A tyrosine sits on one strand of the target, an ArsR family transcriptional regulator from Bacillales, offering its ring to an antibody's heavy chain. Nearby, the light chain meets a loop and helix rich in glutamate. The binder here was an antibody Fv, numbered sequentially along each chain. All structures and binding outcomes were computed, and none was measured.

Target: MDNDIKQAIGIFKALGEENRMKITKILVTENNLCCTEISRELESIAGSTLSHHLKILTECGILSTYKDGTYKYYQVDHELLKRFAPFVLE

Starting design: VH: QVQLVQSGAEVKKPGASVKVSCKASGYNFLAQPMHWVRQAPGQGLEWMGETVPSSGYVTYNEKFKGKATMTRDTSTSTAYMELSSLRSEDTAVYYCTIRTAIRKALEYWGQGTLVTVSS VL: DIVMTQTPLSLSVTPGQPASISCRSSQSLVLRFGEIYLEWYLQKPGQSPKLLIYKVSNRYSGVPDRFSGSGSGTGFTLKISRVEAEDVGVYYCFQYKENKGTFGGGTKLEIK

Backbone model:
């Protein structure tokens, strides 16, 4: 129980920022996007800021990243979101 | 070179179950969602669902919820699709295919697995 | 659920003549920021389906330039400028939106 609460706090802190919430919702709707594709969906975010947000989301486990060819792609963990932040899946 | 090699044809009786395998090679298995597609004899293609390999999360076509169960083993880079309570109308060729991040399309396909359900 | 309606159900075409296949969706396929995941596949007799066109109009590697895709919103077209004997098979459109996909009913292309 204590570990679940600690994990939940980390996830809530990560989602408690407007751009990180938007990034997460984008990937829930259309998974497996690279930085360029995510940036295009946001339209108003600087590249260095986007990298920072993706790092935060990846470190807390909301996102996983995988290489395919030259690009890194991001996948949202639907099971983690279902458990800790189910409203994001709606 | 990307390859998807499916298990061999199966003949089953009504009420049985069957588990079709799809062994993947030549790409990062965790990076590309696995899809399953059905084709009944003489019929068109039907999308059955998608497995995200990293988490095991599945999005099912509602038609196949409760009938199909999609799983995977990341250590062997193998996807599975199990059909339960088989009926004659489940007779079909079942394909695995991957939707690649680069193309955003079902770029590579398995050879198909014929499942025949007969008394 | 998005329904994909494909017409015609079959085509019989003289070699060298054009062919056109239509696909209509029950709702707009436009995603946020203008992307559309609409693909065309060819299944030749006895074979697995093969990708021809992705993202409405992009030809897949190795696909001849006589194949072209177009459309937007709910209406999409695959054109073959000069049909050849090797083009025989069943053509399917496919949409992918909100992590769910739907195939059209298929169009059988035959040589007259």
């Amino acid at each position: 129980m204590d570990n679940d609460i600690k994990q939940a706090i980390g996830i809530f802190k990560a989602l408690g920022e407007e751009n990180r919430m938007k990034i997460t919702k984008i990937l829930v709707t259309e998974n497996n996007l690279c930085c360029t594709e995510i940036s295009r969906e946001l339209e108003s975010i600087a590249g260095s800021t986007l990298s920072h947000h993706l790092k935060i989301l990846t470190e807390c486990g909301i996102l996983s990243t995988y290489k395919d060819g030259t690009y890194k792609y991001y996948q949202v963990d639907h099971e983690l979101l279902k458990r800790f932040a189910p409203f994001v899946l709606e | 070179q990307v390859q998807l090699v499916q298990s061999g044809a199966e003949v089953k009786k009504p009420g049985a179950s069957v588990k079709v395998s799809c062994k993947a090679s030549g790409y990062n298995f965790l990076a590309q969602p696995m899809h399953w597609v059905r084709q009944a004899p003489g019929q068109g293609l039907e999308w059955m669902g998608e497995t995200v390999p990293s988490s095991g999360y599945v999005t099912y076509n509602e038609k196949f919820k409760g009938k199909a169960t999609m799983t995977r083993d990341t250590s062997t880079s193998t996807a599975y699709m199990e059909l339960s309570s088989l009926r004659s109308e489940d007779t079909a060729v079942y394909y695995c295919t991957i939707r690649t991040a680069i193309r955003k399309a079902l770029e590579y396909w398995g050879q198909g697995t014929l499942v025949t359900v007969s008394s | 659920d998005i329904v994909m309606t494909q017409t015609p159900l079959s085509l019989s075409v003289t070699p060298g003549q054009p062919a056109s296949i239509s696909c209509r969706s029950s709702q707009s396929l436009v995603l946020r920021f203008g992307e559309i995941y609409l693909e065309w596949y060819l299944q030749k007799p006895g074979q697995s389906p093969k990708l021809l066109i992705y993202k409405v109009s992009n030809r897949y590697s190795g696909v001849p330039d006589r194949f072209s895709g177009s459309g937007s919103g709910t209406g999409f077209t695959l054109k073959i400028s000069r049909v050849e004997a090797e083009d025989v098979g069943v053509y399917y459109c496919f949409q992918y939106k909100e992590n769910k996909g739907t195939f059209g009913g298929g169009t059988k292309l035959e040589i007259k």

## Heavy K104R and light Y37S

Heavy Lys104 formed a salt bridge with target Glu37 and a hydrogen bond to the target's Asn32 backbone. Light Tyr37 lay against target Glu30 and hydrogen-bonded to it. There was reason to expect that this mutant would bind more weakly than the starting design. Arginine kept the backbone bond but lost the bridge, and serine made no steady contact. Either loss could have been responsible.

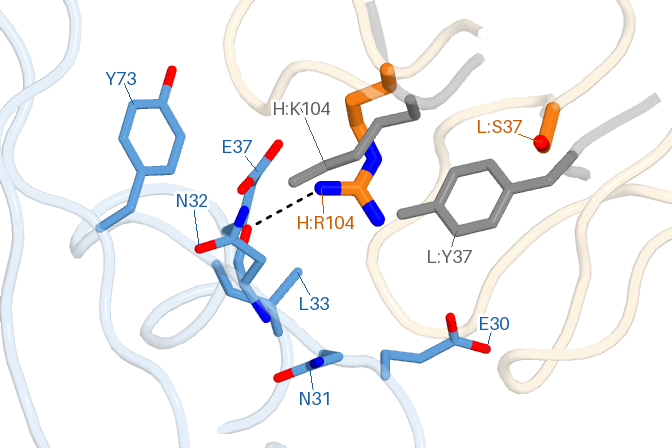
Heavy K104R and light Y37S near target Glu30, Asn32 and Glu37, with old side chains gray, new ones orange and target residues blue. In every panel, a dashed line is a polar contact in that particular model; only those that persist from model to model count as bonds in the text.

## Heavy A31Y/K104H and light E98L

Besides Lys104, this mutant changed heavy Ala31, whose backbone hydrogen-bonded to target Asn32 and Gln75, and light Glu98, which grazed target Thr29. With these mutations adopted, the binder was predicted to bind far more loosely. No reliable complex emerged. A mostly neutral histidine would replace lysine's charge poorly, though that mutation was not isolated.

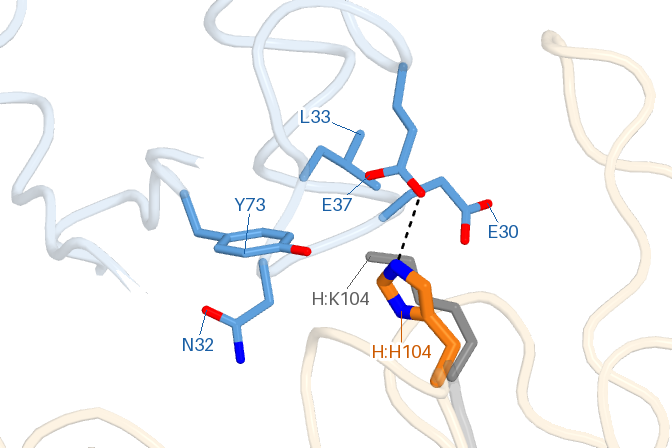
Heavy K104H near target Glu30, Asn32 and Glu37.

## Heavy A31V

Here heavy Ala31, with its backbone bonds in CDR-H1, changed alone. Relative to the running best, A31V seemed in the model to leave complex formation about the same. Valine kept both bonds and added contact with target Tyr66, suggesting room for a little bulk but no reward for it. Alanine stayed.

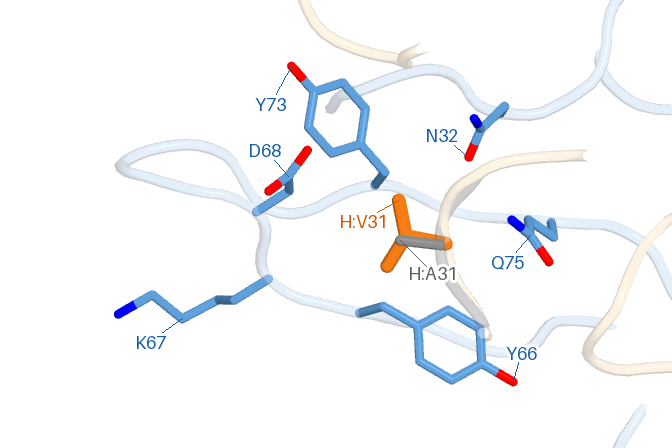
Heavy A31V near target Asn32, Tyr66 and Gln75.

## Heavy S54V

Heavy Ser54, in CDR-H2, touched target Tyr66 and hydrogen-bonded to target Gln75. S54V was expected to weaken binding. Valine rested against the target's Ser64 and Tyr66, but without a hydroxyl it gave up the Gln75 bond. Light Tyr37 also lost its bond to target Glu30. Nonpolar contact apparently could not repay these losses.

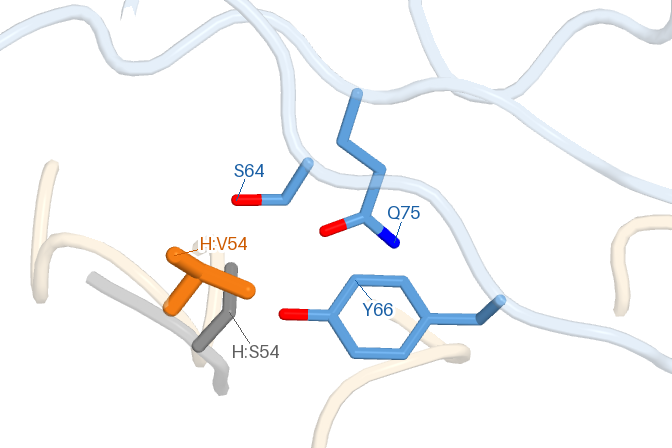
Heavy S54V near target Ser64, Tyr66 and Gln75.

## Heavy Y57N/I102N

Heavy Tyr57 leaned on target His78 and Glu79 in a helix, while heavy Ile102 brushed target Asp68 and Tyr73. When modeled, the pair appeared to impair binding severely. The antibody could not be placed with confidence. Trading two larger side chains for small polar ones may have removed too much packing surface.

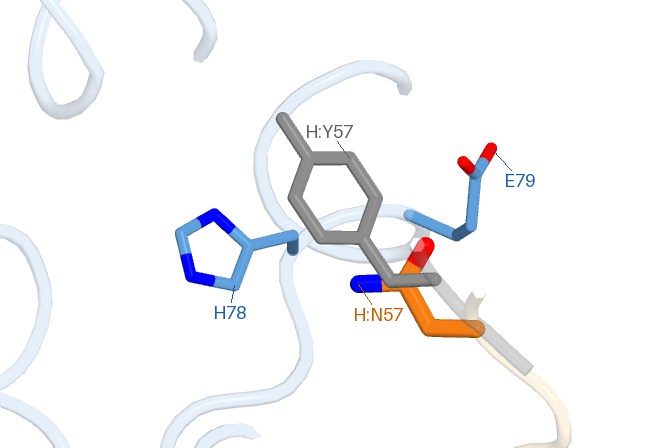
Heavy Y57N near target His78 and Glu79.

## Heavy V52L and light E98D

Heavy Val52 only skimmed target Asn31 and Gln75, as light Glu98 did target Thr29. In terms of predicted binding, this mutant was an improvement, and it became the running best. Leucine also reached faintly toward target His78, aspartate stayed marginal, and heavy Lys104 gained a salt bridge to target Glu30. The benefit may have been indirect, and neither mutation could be credited alone.

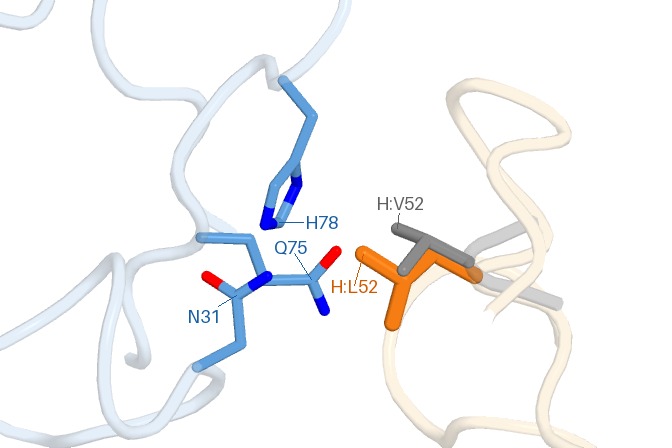
Heavy V52L near target Asn31, Gln75 and His78.

## Light N99R

Light Asn99, in CDR-L3, hydrogen-bonded to the backbone of target Val28. There was reason to expect that N99R would make binding weaker. Arginine touched target Thr29 and bonded to target His78 instead. Elsewhere, heavy Lys104 lost its Glu30 bridge and heavy Asn28 its bond to the target's Lys67 backbone. In this setting, the longer side chain seemed to shift the interface unhelpfully.

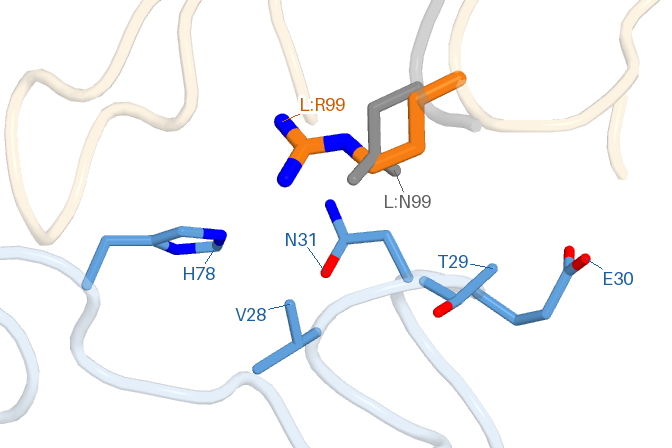
Light N99R near target Val28, Thr29 and His78.

## Heavy N28Y/P33Q/Y57L

In the running best, heavy Asn28 bonded to the target's Lys67 backbone, heavy Pro33 grazed target Asn32, and heavy Tyr57 lay against target His78. With this triple adopted, the binder was predicted to hold the target much more loosely. No trustworthy arrangement was found, leaving the cause open, although Tyr57 had again lost its ring.

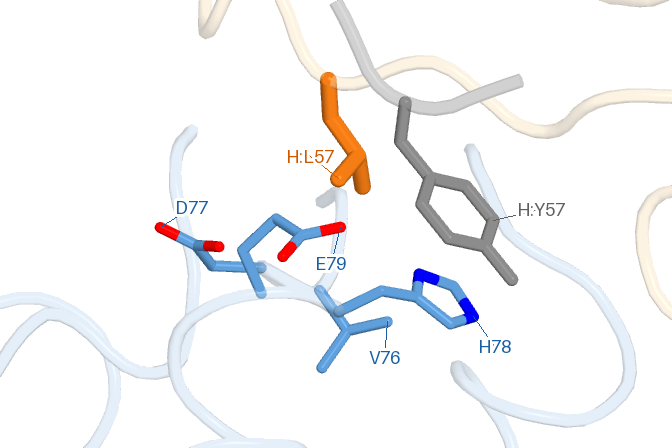
Heavy Y57L near target Asp77, His78 and Glu79.

## Light L31Y/Y37T

Both CDR-L1 residues faced target Glu30, Leu31 making slight contact and Tyr37 a hydrogen bond. Relative to the running best, the pair was predicted to disfavor complex formation. The new Tyr31 settled against Glu30, but Thr37 made no lasting contact, and heavy Lys104 lost its bond to target Asn32. Like serine, threonine was probably too short to deliver its hydroxyl.

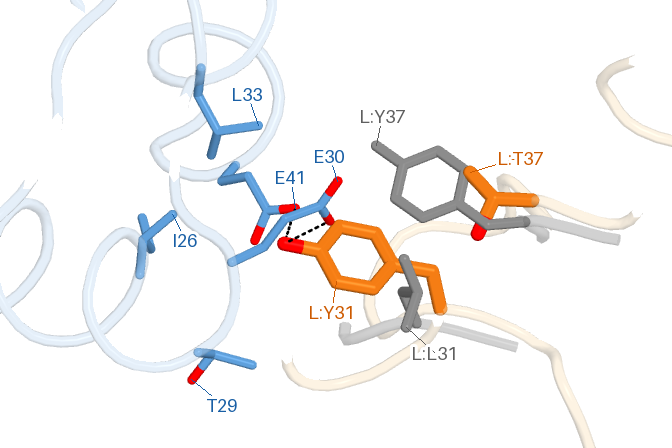
Light L31Y/Y37T near target Thr29, Glu30 and Glu41.

## Heavy L30I

Heavy Leu30 rested on the ring of target Tyr66. L30I was expected to weaken binding. Isoleucine still touched that ring, while heavy Ile102 lost contact with target Tyr71. The contacts explain little, but branching closer to the backbone may have suited the loop less well.

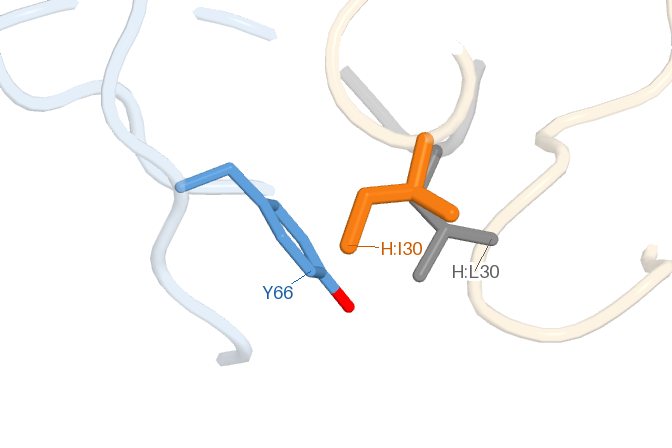
Heavy L30I beside target Tyr66.

## Heavy L30V/Y57W and light E35F

Heavy Leu30 and Tyr57 touched target Tyr66 and His78 respectively, and light Glu35 formed a salt bridge with target Arg40. In the model, this combination appeared to impair binding greatly. Valine kept the Tyr66 contact, and tryptophan spread across the target's His78, Glu79 and Lys82. Phenylalanine lay against Arg40 without pairing with its charge, and heavy Lys104 lost its Glu30 bridge. Broader contact plausibly failed to offset lost charge pairs.

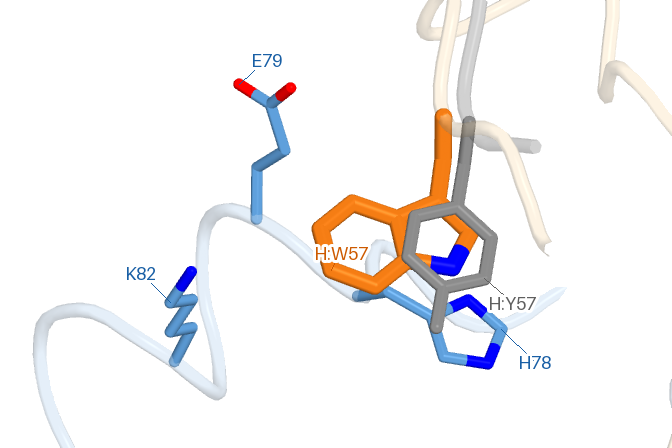
Heavy Y57W near target His78, Glu79 and Lys82.

## Heavy A101P/I102R and light F33Y

In CDR-H3, heavy Ala101 touched target Tyr73 and heavy Ile102 touched target Tyr71. Light Phe33 lay against target Glu41 and bonded to it through the backbone. In terms of predicted binding, the mutant was neither a clear gain nor a loss, and it was set aside. Proline added contact with target Asp68, and tyrosine bonded to target Glu30 and Arg40. However, arginine only grazed Tyr73 and heavy Lys104 lost its Glu30 bridge, so the effects may have canceled.

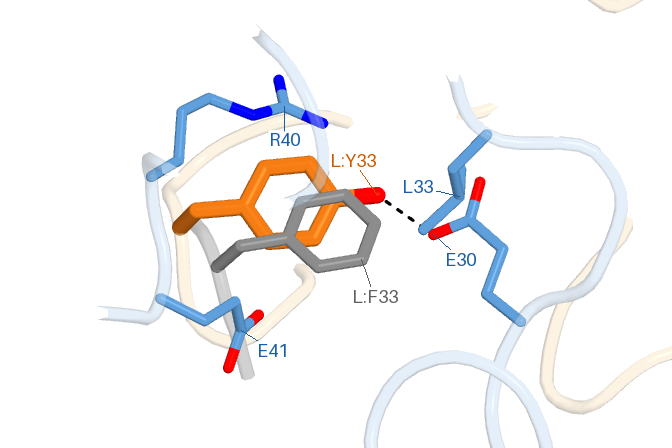
Light F33Y near target Glu30, Arg40 and Glu41.

## Light F33R

Light Phe33, the uncharged ring beside target Glu41, now changed alone. There was reason to expect that F33R would make binding stronger, and it joined the running best. Arginine formed salt bridges with target Glu30 and Glu41 and lay along target Glu37 and Arg40. A long, positive side chain suits this acidic patch, which apparently outweighed both the like charge of Arg40 and heavy Lys104 losing its Glu30 bridge.

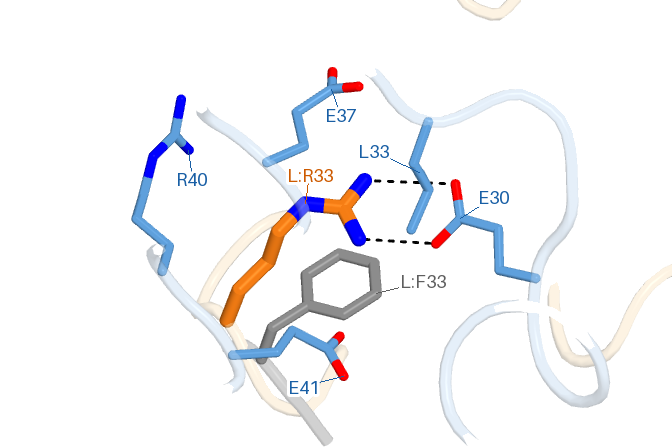
Light F33R among target Glu30, Glu37, Arg40 and Glu41.

## Heavy P33Q/S55D and light N99R

Heavy Pro33 and Ser55 had only glancing contact with target Asn32 and Asp77 respectively. Light Asn99 bonded to the backbone of target Val28 and Thr29. With these mutations adopted, the binder was predicted to bind more tightly, and all were carried forward.

Asp55 hydrogen-bonded to the backbone and side chain of target His78, despite the like charge of target Asp77 nearby. Gln33 and Arg99 touched the target only lightly. The His78 bonds are a plausible explanation, but S55D was never tested alone. N99R had hurt the prediction earlier, so it was either context-dependent or carried by its companions.

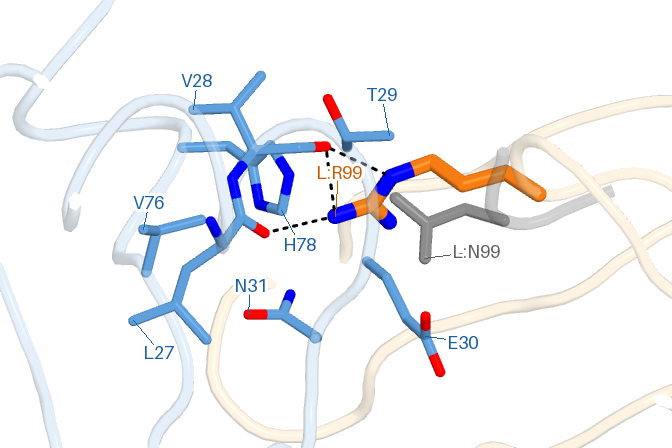
Light N99R near target Val28, Thr29, Asn31 and His78.

## Heavy Q32E and light R99Y

Heavy Gln32 skimmed target Asn32 and Asp68, while light Arg99 hovered near target Val28, Thr29 and His78. Relative to the running best, the pair was predicted to strongly disfavor complex formation. The model gave no dependable complex. Glutamate may have been repelled by Asp68, or tyrosine may have fitted poorly.

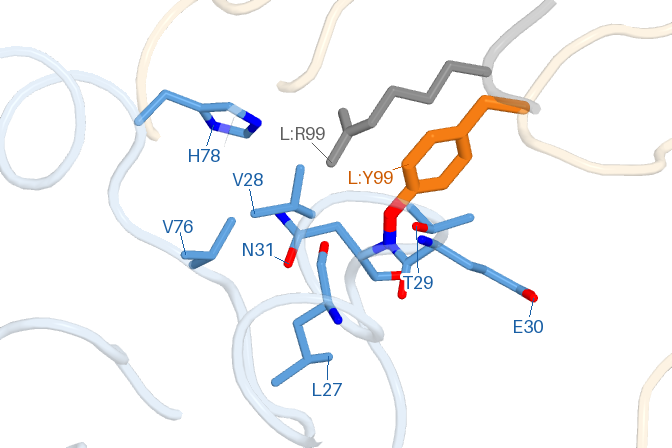
Light R99Y near target Val28, Thr29, Asn31 and His78.

## What the target wants

The best design carried heavy P33Q/V52L/S55D and light F33R/E98D/N99R. Its interface was modeled with confidence, and its predicted binding was far better than at the start.

Final design: VH: QVQLVQSGAEVKKPGASVKVSCKASGYNFLAQQMHWVRQAPGQGLEWMGETLPSDGYVTYNEKFKGKATMTRDTSTSTAYMELSSLRSEDTAVYYCTIRTAIRKALEYWGQGTLVTVSS VL: DIVMTQTPLSLSVTPGQPASISCRSSQSLVLRRGEIYLEWYLQKPGQSPKLLIYKVSNRYSGVPDRFSGSGSGTGFTLKISRVEAEDVGVYYCFQYKDRKGTFGGGTKLEIK

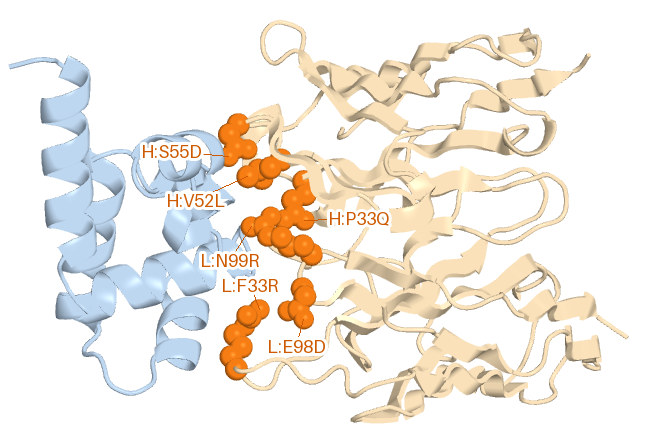
The whole final complex, with the target pale blue, the binder pale orange and side chains that differ from the start as orange spheres.

The predictions favor matching charges around the target's acidic patch. Arginine at light 33, the only single mutation predicted to help, pairs with Glu30 and Glu41. Around it, they favor keeping lysine at heavy 104 for Glu37, glutamate at light 35 for Arg40 and tyrosine at light 37 for Glu30.

On the target's strands, they favor leucine at heavy 30 against Tyr66, the backbone of heavy 31 bonded to Asn32 and Gln75, and a serine hydroxyl at heavy 54 for Gln75. At target His78, the best design offered tyrosine at heavy 57 and a hydrogen-bond acceptor, aspartate, at heavy 55.

They argue against isoleucine at heavy 30 and valine at heavy 54. Shortening light Tyr37 or replacing heavy Tyr57 or Lys104 also looks risky, though those mutations only ever came with others. Extra nonpolar contact is not expected to make up for a lost hydrogen bond or salt bridge.